Biochemist: The target is sex-regulated protein janus-A from Tenebrionidae, possibly just one domain of it, and the binder is an antibody Fv.

Target: MSVIPQVADADIDPNGVFKYILIKLTCPNSDGKIEEKNIVRGYASCPYHSDINDKVTEELQNLKSAKTIRDWRTKVLGGGRINHDSEAKNIKVYGYSQGYGKADHEITVEILKKKYCDYNITWSDEGY

Starting design: VH: QITLKESGPTLVKPTQTLTLTCTVSGFSVENNNMHWIRQPPGKALEWLGVILVKDEKNYNAAFMSRLTITKDNSKNQVVLTMNNMDPVDTATYYCARSYADNYAIRYWGQGTLVTVSS VL: DIQMTQSPSSLSASVGDRVTITCKASQDVKKFLAWYQQKPGKAPKLLIYDATTRETGVPDRFSGSGYGTDFTFTISSLQPEDIATYFCQQGITPPVTFGQGTKLEIK

The predicted pose of the binder on its target:
């Protein structure tokens, strides 16, 4: 069940409070069949949600230039914040992006649970 | 590599409609705020309008009666349509990108000079 | 609309000089003030955003300061390649508005 295995489902910083975005990624496979999945990205080095999107765009362009993927299309589904405490094994997903709107944090949590299976992962629709 | 390229006519007669197309590569117009800005020769920049990530449009009031901005996400293009052109509309027209969450203009097209004369 | 008043309108300085340009907004724009460099025949280039943050690849001789309505742009040691027109821009609310520019020349 590995859709678009060349692109990680989640890539977030290991500690801190940082912005995140939820992205619908669409890629054609070698047979021309359209595959899609949601991916999570969040980095303390990105002061704006759009900075995160720029990093993801660069990641995907690099994969296309290396011919690891044929093409890509993204739609940012929304954003928020992640509080990641790796020592306590806690992740909280909350808030929203001013420009992209609020992500469906329940979707983000389900994606994160697959990578951080021994964590307590919660979400809230409140905060910024 | 990010590029924004304006294309369309460089000479337009008074009263005609100008249509400019901005073709973008290296990022998705769907995920970004896209602006049109012009600069008359030797003069300051004039902001024309923006189409937001959420497809909401904001136009400069001075131009809004004759201005339309649209985007085509599948072609990664943004289109400016400006009706009833006049010689005072002679300017270099820029396509530009700002973030979804602020209006600092990080990327500009090279611009295209549009001359309006008989 | 938020009016951006820039001064001086033109400036002549020598290589190595410290250059200062000011920008005043008619209303509070908080940190949402950008500075651009424009060379003849070229599109503007973003130098500073959020009043004080240098864009990637911009030399550290360029700096910005201010908050609210009064902003300053500084070139700490003018170089020959810095001949250009410099603009401020508020980005807090549409319509986006620009200063009239400061033409900078080398003596």
């Amino acid at each position: 069940m590995s859709v678009i295995p060349q692109v990680a489902d989640a890539d977030i910083d290991p500690n801190g409070v940082f912005k995140y975005i939820l992205i619908k990624l669409t890629c054609p496979n070698s047979d021309g069949k359209i595959e899609e999945k949601n991916i999570v990205r969040g980095y303390a080095s990105c002061p704006y949600h759009s900075d995160i999107n720029d990093k993801v765009t660069e990641e995907l362009q690099n994969l296309k230039s290396a011919k690891t993927i044929r093409d890509w299309r993204t739609k940012v589904l929304g954003g928020g914040r992640i509080n990641h405490d790796s020592e306590a094994k806690n992740i909280k997903v909350y808030g929203y992006s001013q420009g992209y709107g609020k992500a469906d944090h329940e979707i983000t949590v389900e994606i994160l649970k697959k990578k951080y299976c021994d964590y307590n992962i919660t979400w809230s629709d409140e905060g910024y | 590599q990010i590029t924004l390229k304006e294309s369309g006519p460089t000479l337009v007669k008074p009263t005609q409609t100008l249509t400019l197309t901005c073709t973008v590569s290296g990022f998705s117009v769907e995920n970004n705020n896209m602006h049109w800005i012009r600069q008359p020769p030797g003069k300051a920049l004039e902001w024309l309008g923006v189409i937001l990530v959420k497809d909401e449009k904001n136009y400069n009031a001075a131009f809004m009666s004759r201005l339309t901005i649209t985007k085509d996400n599948s072609k990664n293009q943004v289109v400016l349509t400006m009706n009833n052109m006049d010689p005072v509309d002679t300017a270099t027209y820029y396509c530009a990108r700002s973030y979804a969450d602020n209006y600092a203009i990080r990327y500009w097209g090279q611009g295209t000079l549009v001359t309006v004369s008989s | 609309d938020i009016q951006m008043t820039q001064s001086p309108s033109s400036l002549s300085a020598s290589v190595g000089d410290r250059v200062t340009i000011t920008c005043k907004a008619s209303q509070d724009v908080k940190k949402f003030l950008a500075w651009y460099q424009q060379k003849p025949g070229k599109a503007p280039k973003l130098l500073i955003y959020d009043a004080t943050t240098r864009e990637t690849g911009v030399p550290d001789r360029f700096s910005g300061s201010g908050y609210g309505t009064d902003f300053t742009f500084t070139i700490s040691s003018l170089q020959p390649e810095d001949i250009a027109t410099y603009f401020c821009q508020q980005g807090i609310t549409p319509p986006v508005t620009f200063g009239q520019g400061t033409k900078l020349e080398i003596k």

Where does the antibody sit?

Structural biologist: It covers the target's Y48 and the helix from H49, the strand from R73 to V76, and a loop including G99 and Y100. Numbering is sequential along each chain, and binder residues carry VH or VL. Every structure and change in binding here is computed rather than measured.

Biochemist: With the start as our reference, would binding be better or worse after VH D101E and VL E55K?

Structural biologist: Better, by prediction, so this becomes the reference. In CDR-H3, either acid at VH 101 hydrogen-bonds to target S50 and the backbone of H49 and S50, where a helix's beginning suits negative charge. The longer glutamate adds packing against S50, although VH N102 and VH R106 lose contacts. VL 55 has no steady contact either way, and neither swap can take sole credit.

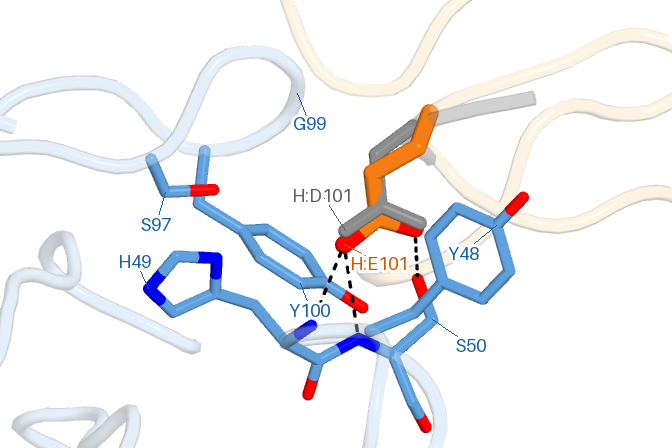
VH D101E near target Y48, H49 and S50, with the old side chain gray, the new one orange and target residues blue. Each close-up shows one of several predicted models, with close polar atoms joined by dashes; only those that persist from model to model count as bonds in the text.

Biochemist: Is binding preserved with VH E30Q and VH N31V?

Structural biologist: No, it's predicted to fall sharply. In the reference's CDR-H1, VH E30 forms a salt bridge with target K75, while VH N31 hydrogen-bonds to the backbone of target T74 and V76. The variant can't be placed reliably, but removing the charge and the asparagine amide plausibly loosens that hold on the strand.

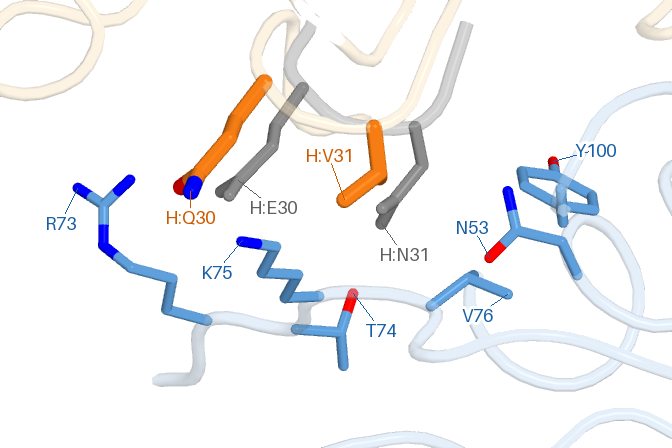
VH N31V and VH E30Q laid onto the reference pose, beside target T74, K75 and V76.

Biochemist: Is the variant with VH S28P and VH E101K predicted to be the better binder?

Structural biologist: No, predicted far worse. VH S28 only grazes target W72 and T74, whereas VH E101 caps the target helix. The new pose is uncertain. Lysine cannot accept those hydrogen bonds, and proline may also distort CDR-H1.

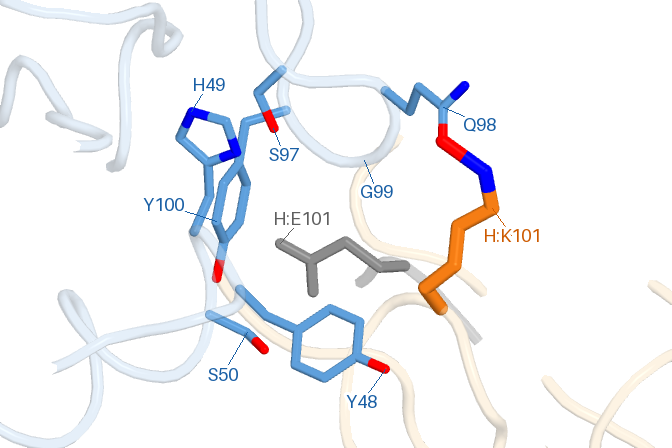
VH E101K near target Y48, H49 and S50.

Biochemist: True or false: the variant with VH E30N and VH A100E binds about as well as the reference.

Structural biologist: False; predicted binding is much worse. VH 30 trades its salt bridge for hydrogen bonds to target T74 and K75. VH A100 fits against target G99 and Y100, but glutamate there reaches the H49 and S50 backbone that VH E101 uses, and VH Y99 loses target S50 and D51. That suggests crowding in CDR-H3.

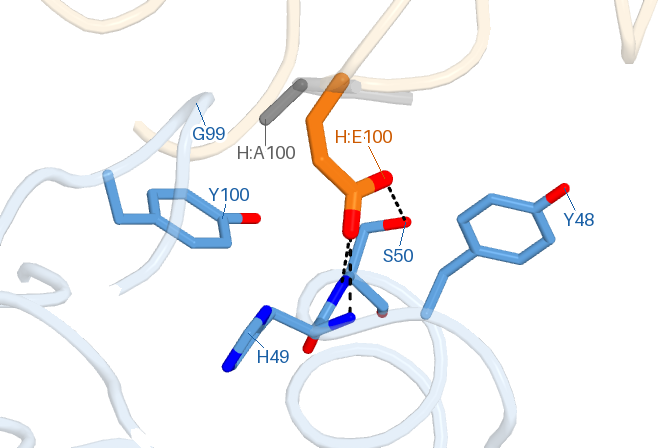
VH A100E near target H49, S50, G99 and Y100.

Biochemist: Would it bind better or worse after VH N31Q and VH R97N?

Structural biologist: Far worse, the prediction says. The reference's salt bridge from VH R97 to target D54 needs a charge that asparagine lacks. Glutamine keeps an amide at VH 31 but may overshoot the strand. Without a dependable pose, both explanations are inferences.

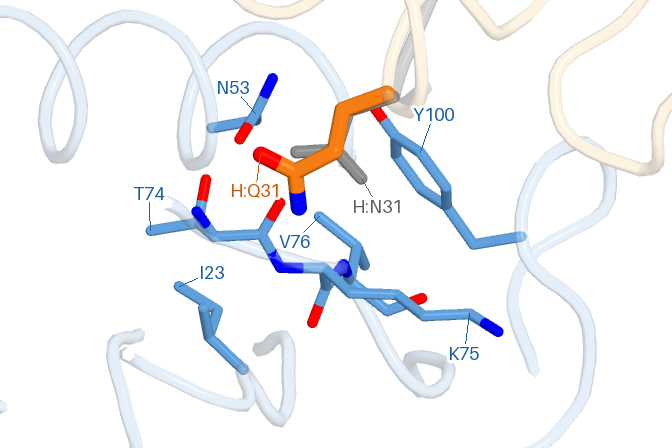
VH N31Q laid onto the reference pose, beside target T74, K75 and V76.

Biochemist: Does binding survive VH N32S with VL T52S?

Structural biologist: Yes, it's predicted to be essentially preserved, and the reference stays. VH N32 merely brushes target N53, and serine makes no lasting contact. VL 52 has none before or after, so there seems little to lose.

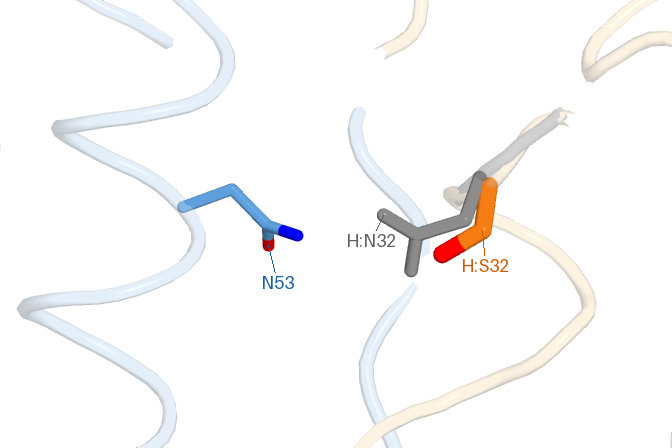
VH N32S near target N53.

Biochemist: Is VH A104I expected to give the better binder?

Structural biologist: Yes, predicted better, and it joins the reference. Neither side chain at this CDR-H3 position steadily touches the target, so contacts don't explain the gain. The larger hydrophobic group might support the loop from within.

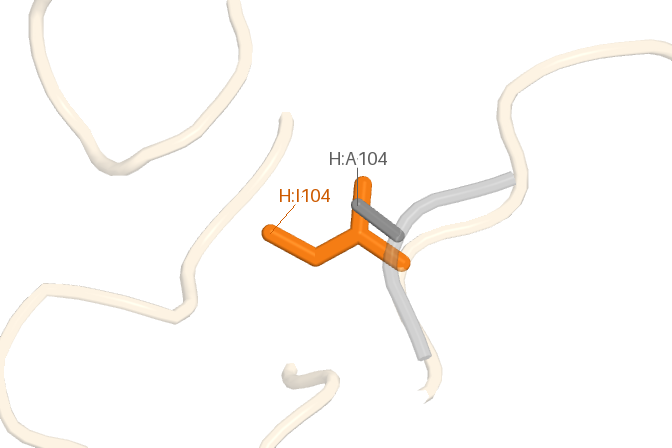
VH A104I, with no target residue close enough to draw.

Biochemist: Suppose I claim that VH E56K and the reference bind about equally. True or false?

Structural biologist: True, as modelled, so the reference is unchanged. Neither glutamate nor lysine at this CDR-H2 position engages the target, which may be why reversing the charge is tolerated.

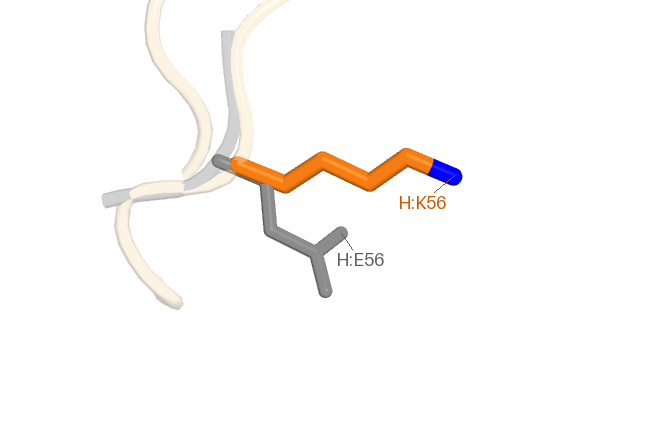
VH E56K, with no target residue within drawing range.

Biochemist: Better or worse after VH N31T, VH A100L and VL F32D?

Structural biologist: Predicted binding is far worse, and no trustworthy pose emerges. Threonine may fail to reproduce VH N31's hydrogen bonds to the strand, and leucine may be too bulky against target G99 and Y100. The VL swap puts a charge where phenylalanine skims target Y48. This step can't separate those effects.

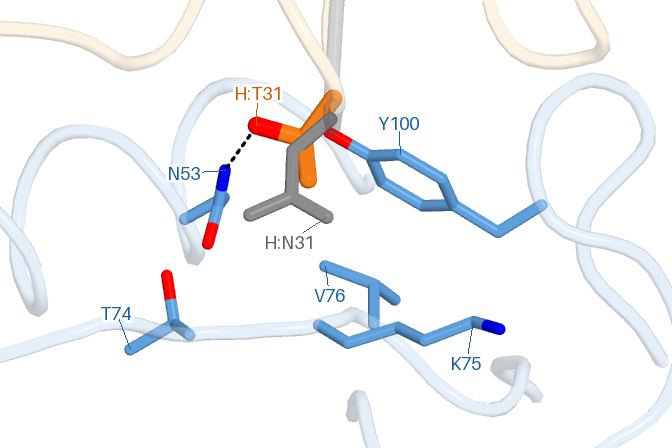
VH N31T near target T74, K75, V76 and Y100.

Biochemist: Is binding preserved with VH S28Q, VH V53A and VH E101D?

Structural biologist: Yes, it's expected to be about the same, and the swaps aren't carried forward. VH Q28 now lies against target W72, R73 and T74, hydrogen-bonding to T74. VH A53 still meets target Y100, and VH D101 still caps the helix. Gains and losses may cancel, or each may be small.

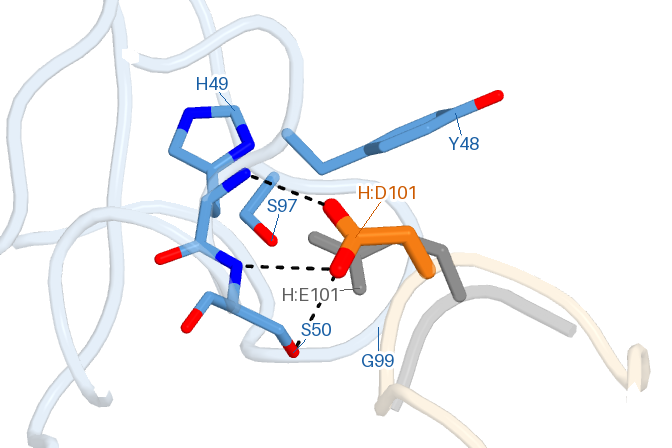
VH E101D near target Y48, H49 and S50.

Biochemist: Do VH Y99D and VH E101S make a better predicted binder?

Structural biologist: No, a much worse one by prediction. VH Y99 rests against target Y48, S50 and D51 and hydrogen-bonds to D51 and D54. Aspartate still reaches Y48 and S50 but loses those target acids, which probably repel it. Serine at VH 101 gives up the helix cap, and VH A100 loses its backbone bond to target S50. A salt bridge gained between VH R106 and target D51 apparently can't compensate.

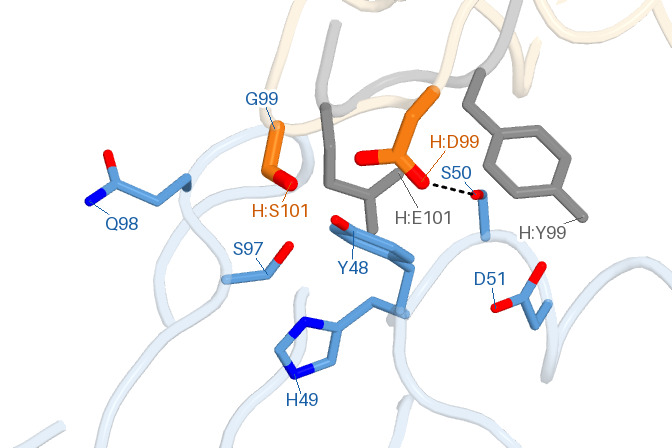
VH E101S and VH Y99D near target Y48, H49, S50 and D51.

Biochemist: True or false: VH Y99V, VH A100V and VH E101N together leave binding about equal.

Structural biologist: False; computed binding is far weaker. VH V99 hardly reaches target S50. VH V100 keeps its packing but loses the backbone hydrogen bond, and VH N101 retains only contact with target Y48. Losing these hydrogen bonds to the helix is a likely cause.

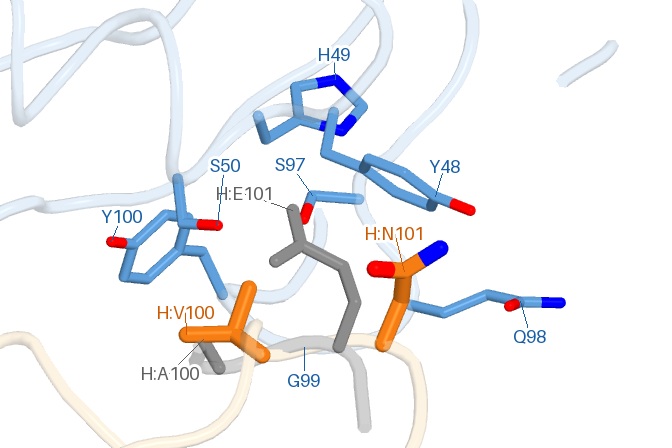
VH E101N and VH A100V near target Y48, S50, G99 and Y100.

Biochemist: Would binding be better or worse after VH N102F and VL D50I?

Structural biologist: Much worse, as predicted. Phenylalanine makes fuller contact with target Y48 than asparagine does, but isoleucine loses VL D50's hydrogen bond and most of its packing with that tyrosine. VH Y99 also loses target S50 and D51, though VH R106 gains a salt bridge to D51. Target Y48 may need a polar partner as well as hydrophobic cover.

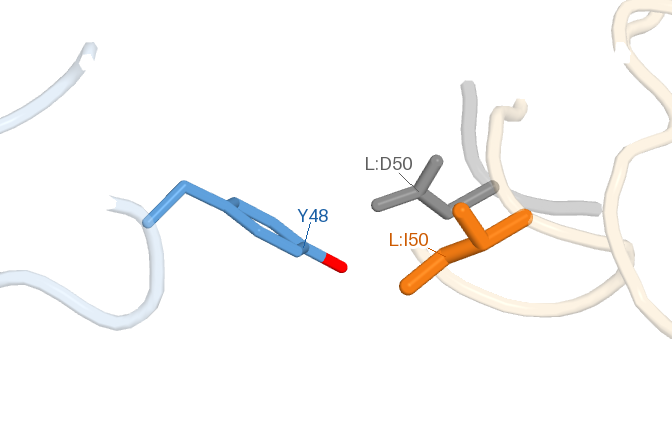
VL D50I near target Y48.

Biochemist: Is binding preserved with VH L52D, VH E56K and VL T93I?

Structural biologist: Preserved and improved, by prediction, making this the reference. None of these positions has steady target contact before or after, so the contacts leave the gain unexplained. VH E56K alone makes little difference, which points to one or both other swaps, or to the combination.

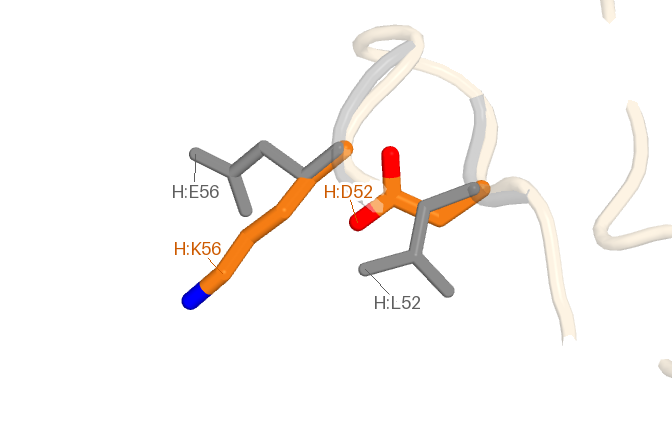
VH L52D and VH E56K, with no target residue near enough to show.

Biochemist: Which design ranks best overall?

Structural biologist: That one, predicted to bind far better than the start. It carries VH L52D, E56K, D101E and A104I, with VL E55K and T93I.

Final design: VH: QITLKESGPTLVKPTQTLTLTCTVSGFSVENNNMHWIRQPPGKALEWLGVIDVKDKKNYNAAFMSRLTITKDNSKNQVVLTMNNMDPVDTATYYCARSYAENYIIRYWGQGTLVTVSS VL: DIQMTQSPSSLSASVGDRVTITCKASQDVKKFLAWYQQKPGKAPKLLIYDATTRKTGVPDRFSGSGYGTDFTFTISSLQPEDIATYFCQQGIIPPVTFGQGTKLEIK

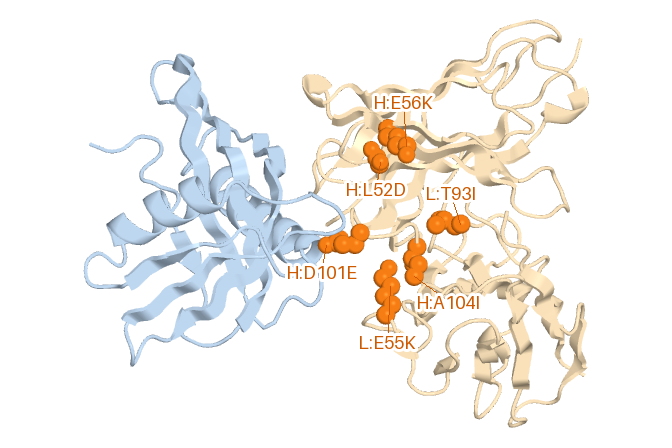
The whole final complex, with the target pale blue, the binder pale orange and side chains that differ from the start as orange spheres.

Biochemist: So what does this target want from a binder?

Structural biologist: At the helix, the predictions favor an acid at VH 101 to cap target H49 and S50, a small alanine at VH 100, tyrosine at VH 99 for target D51 and D54, and arginine at VH 97 to pair with D54. At the strand, they favor asparagine at VH 31 for backbone hydrogen bonds, and glutamate at VH 30 facing target R73 and K75. Target Y48 takes hydrogen bonds from VL D50 and VL K31, while target Y100 meets a small hydrophobic residue at VH 53. Away from direct contact, isoleucine is favored over alanine at VH 104.

They disfavor variants that replace VH N31 or VH Y99, enlarge VH A100, or remove the acid at VH 101 or VL 50. Those swaps always come with others, so the cost of each remains an inference.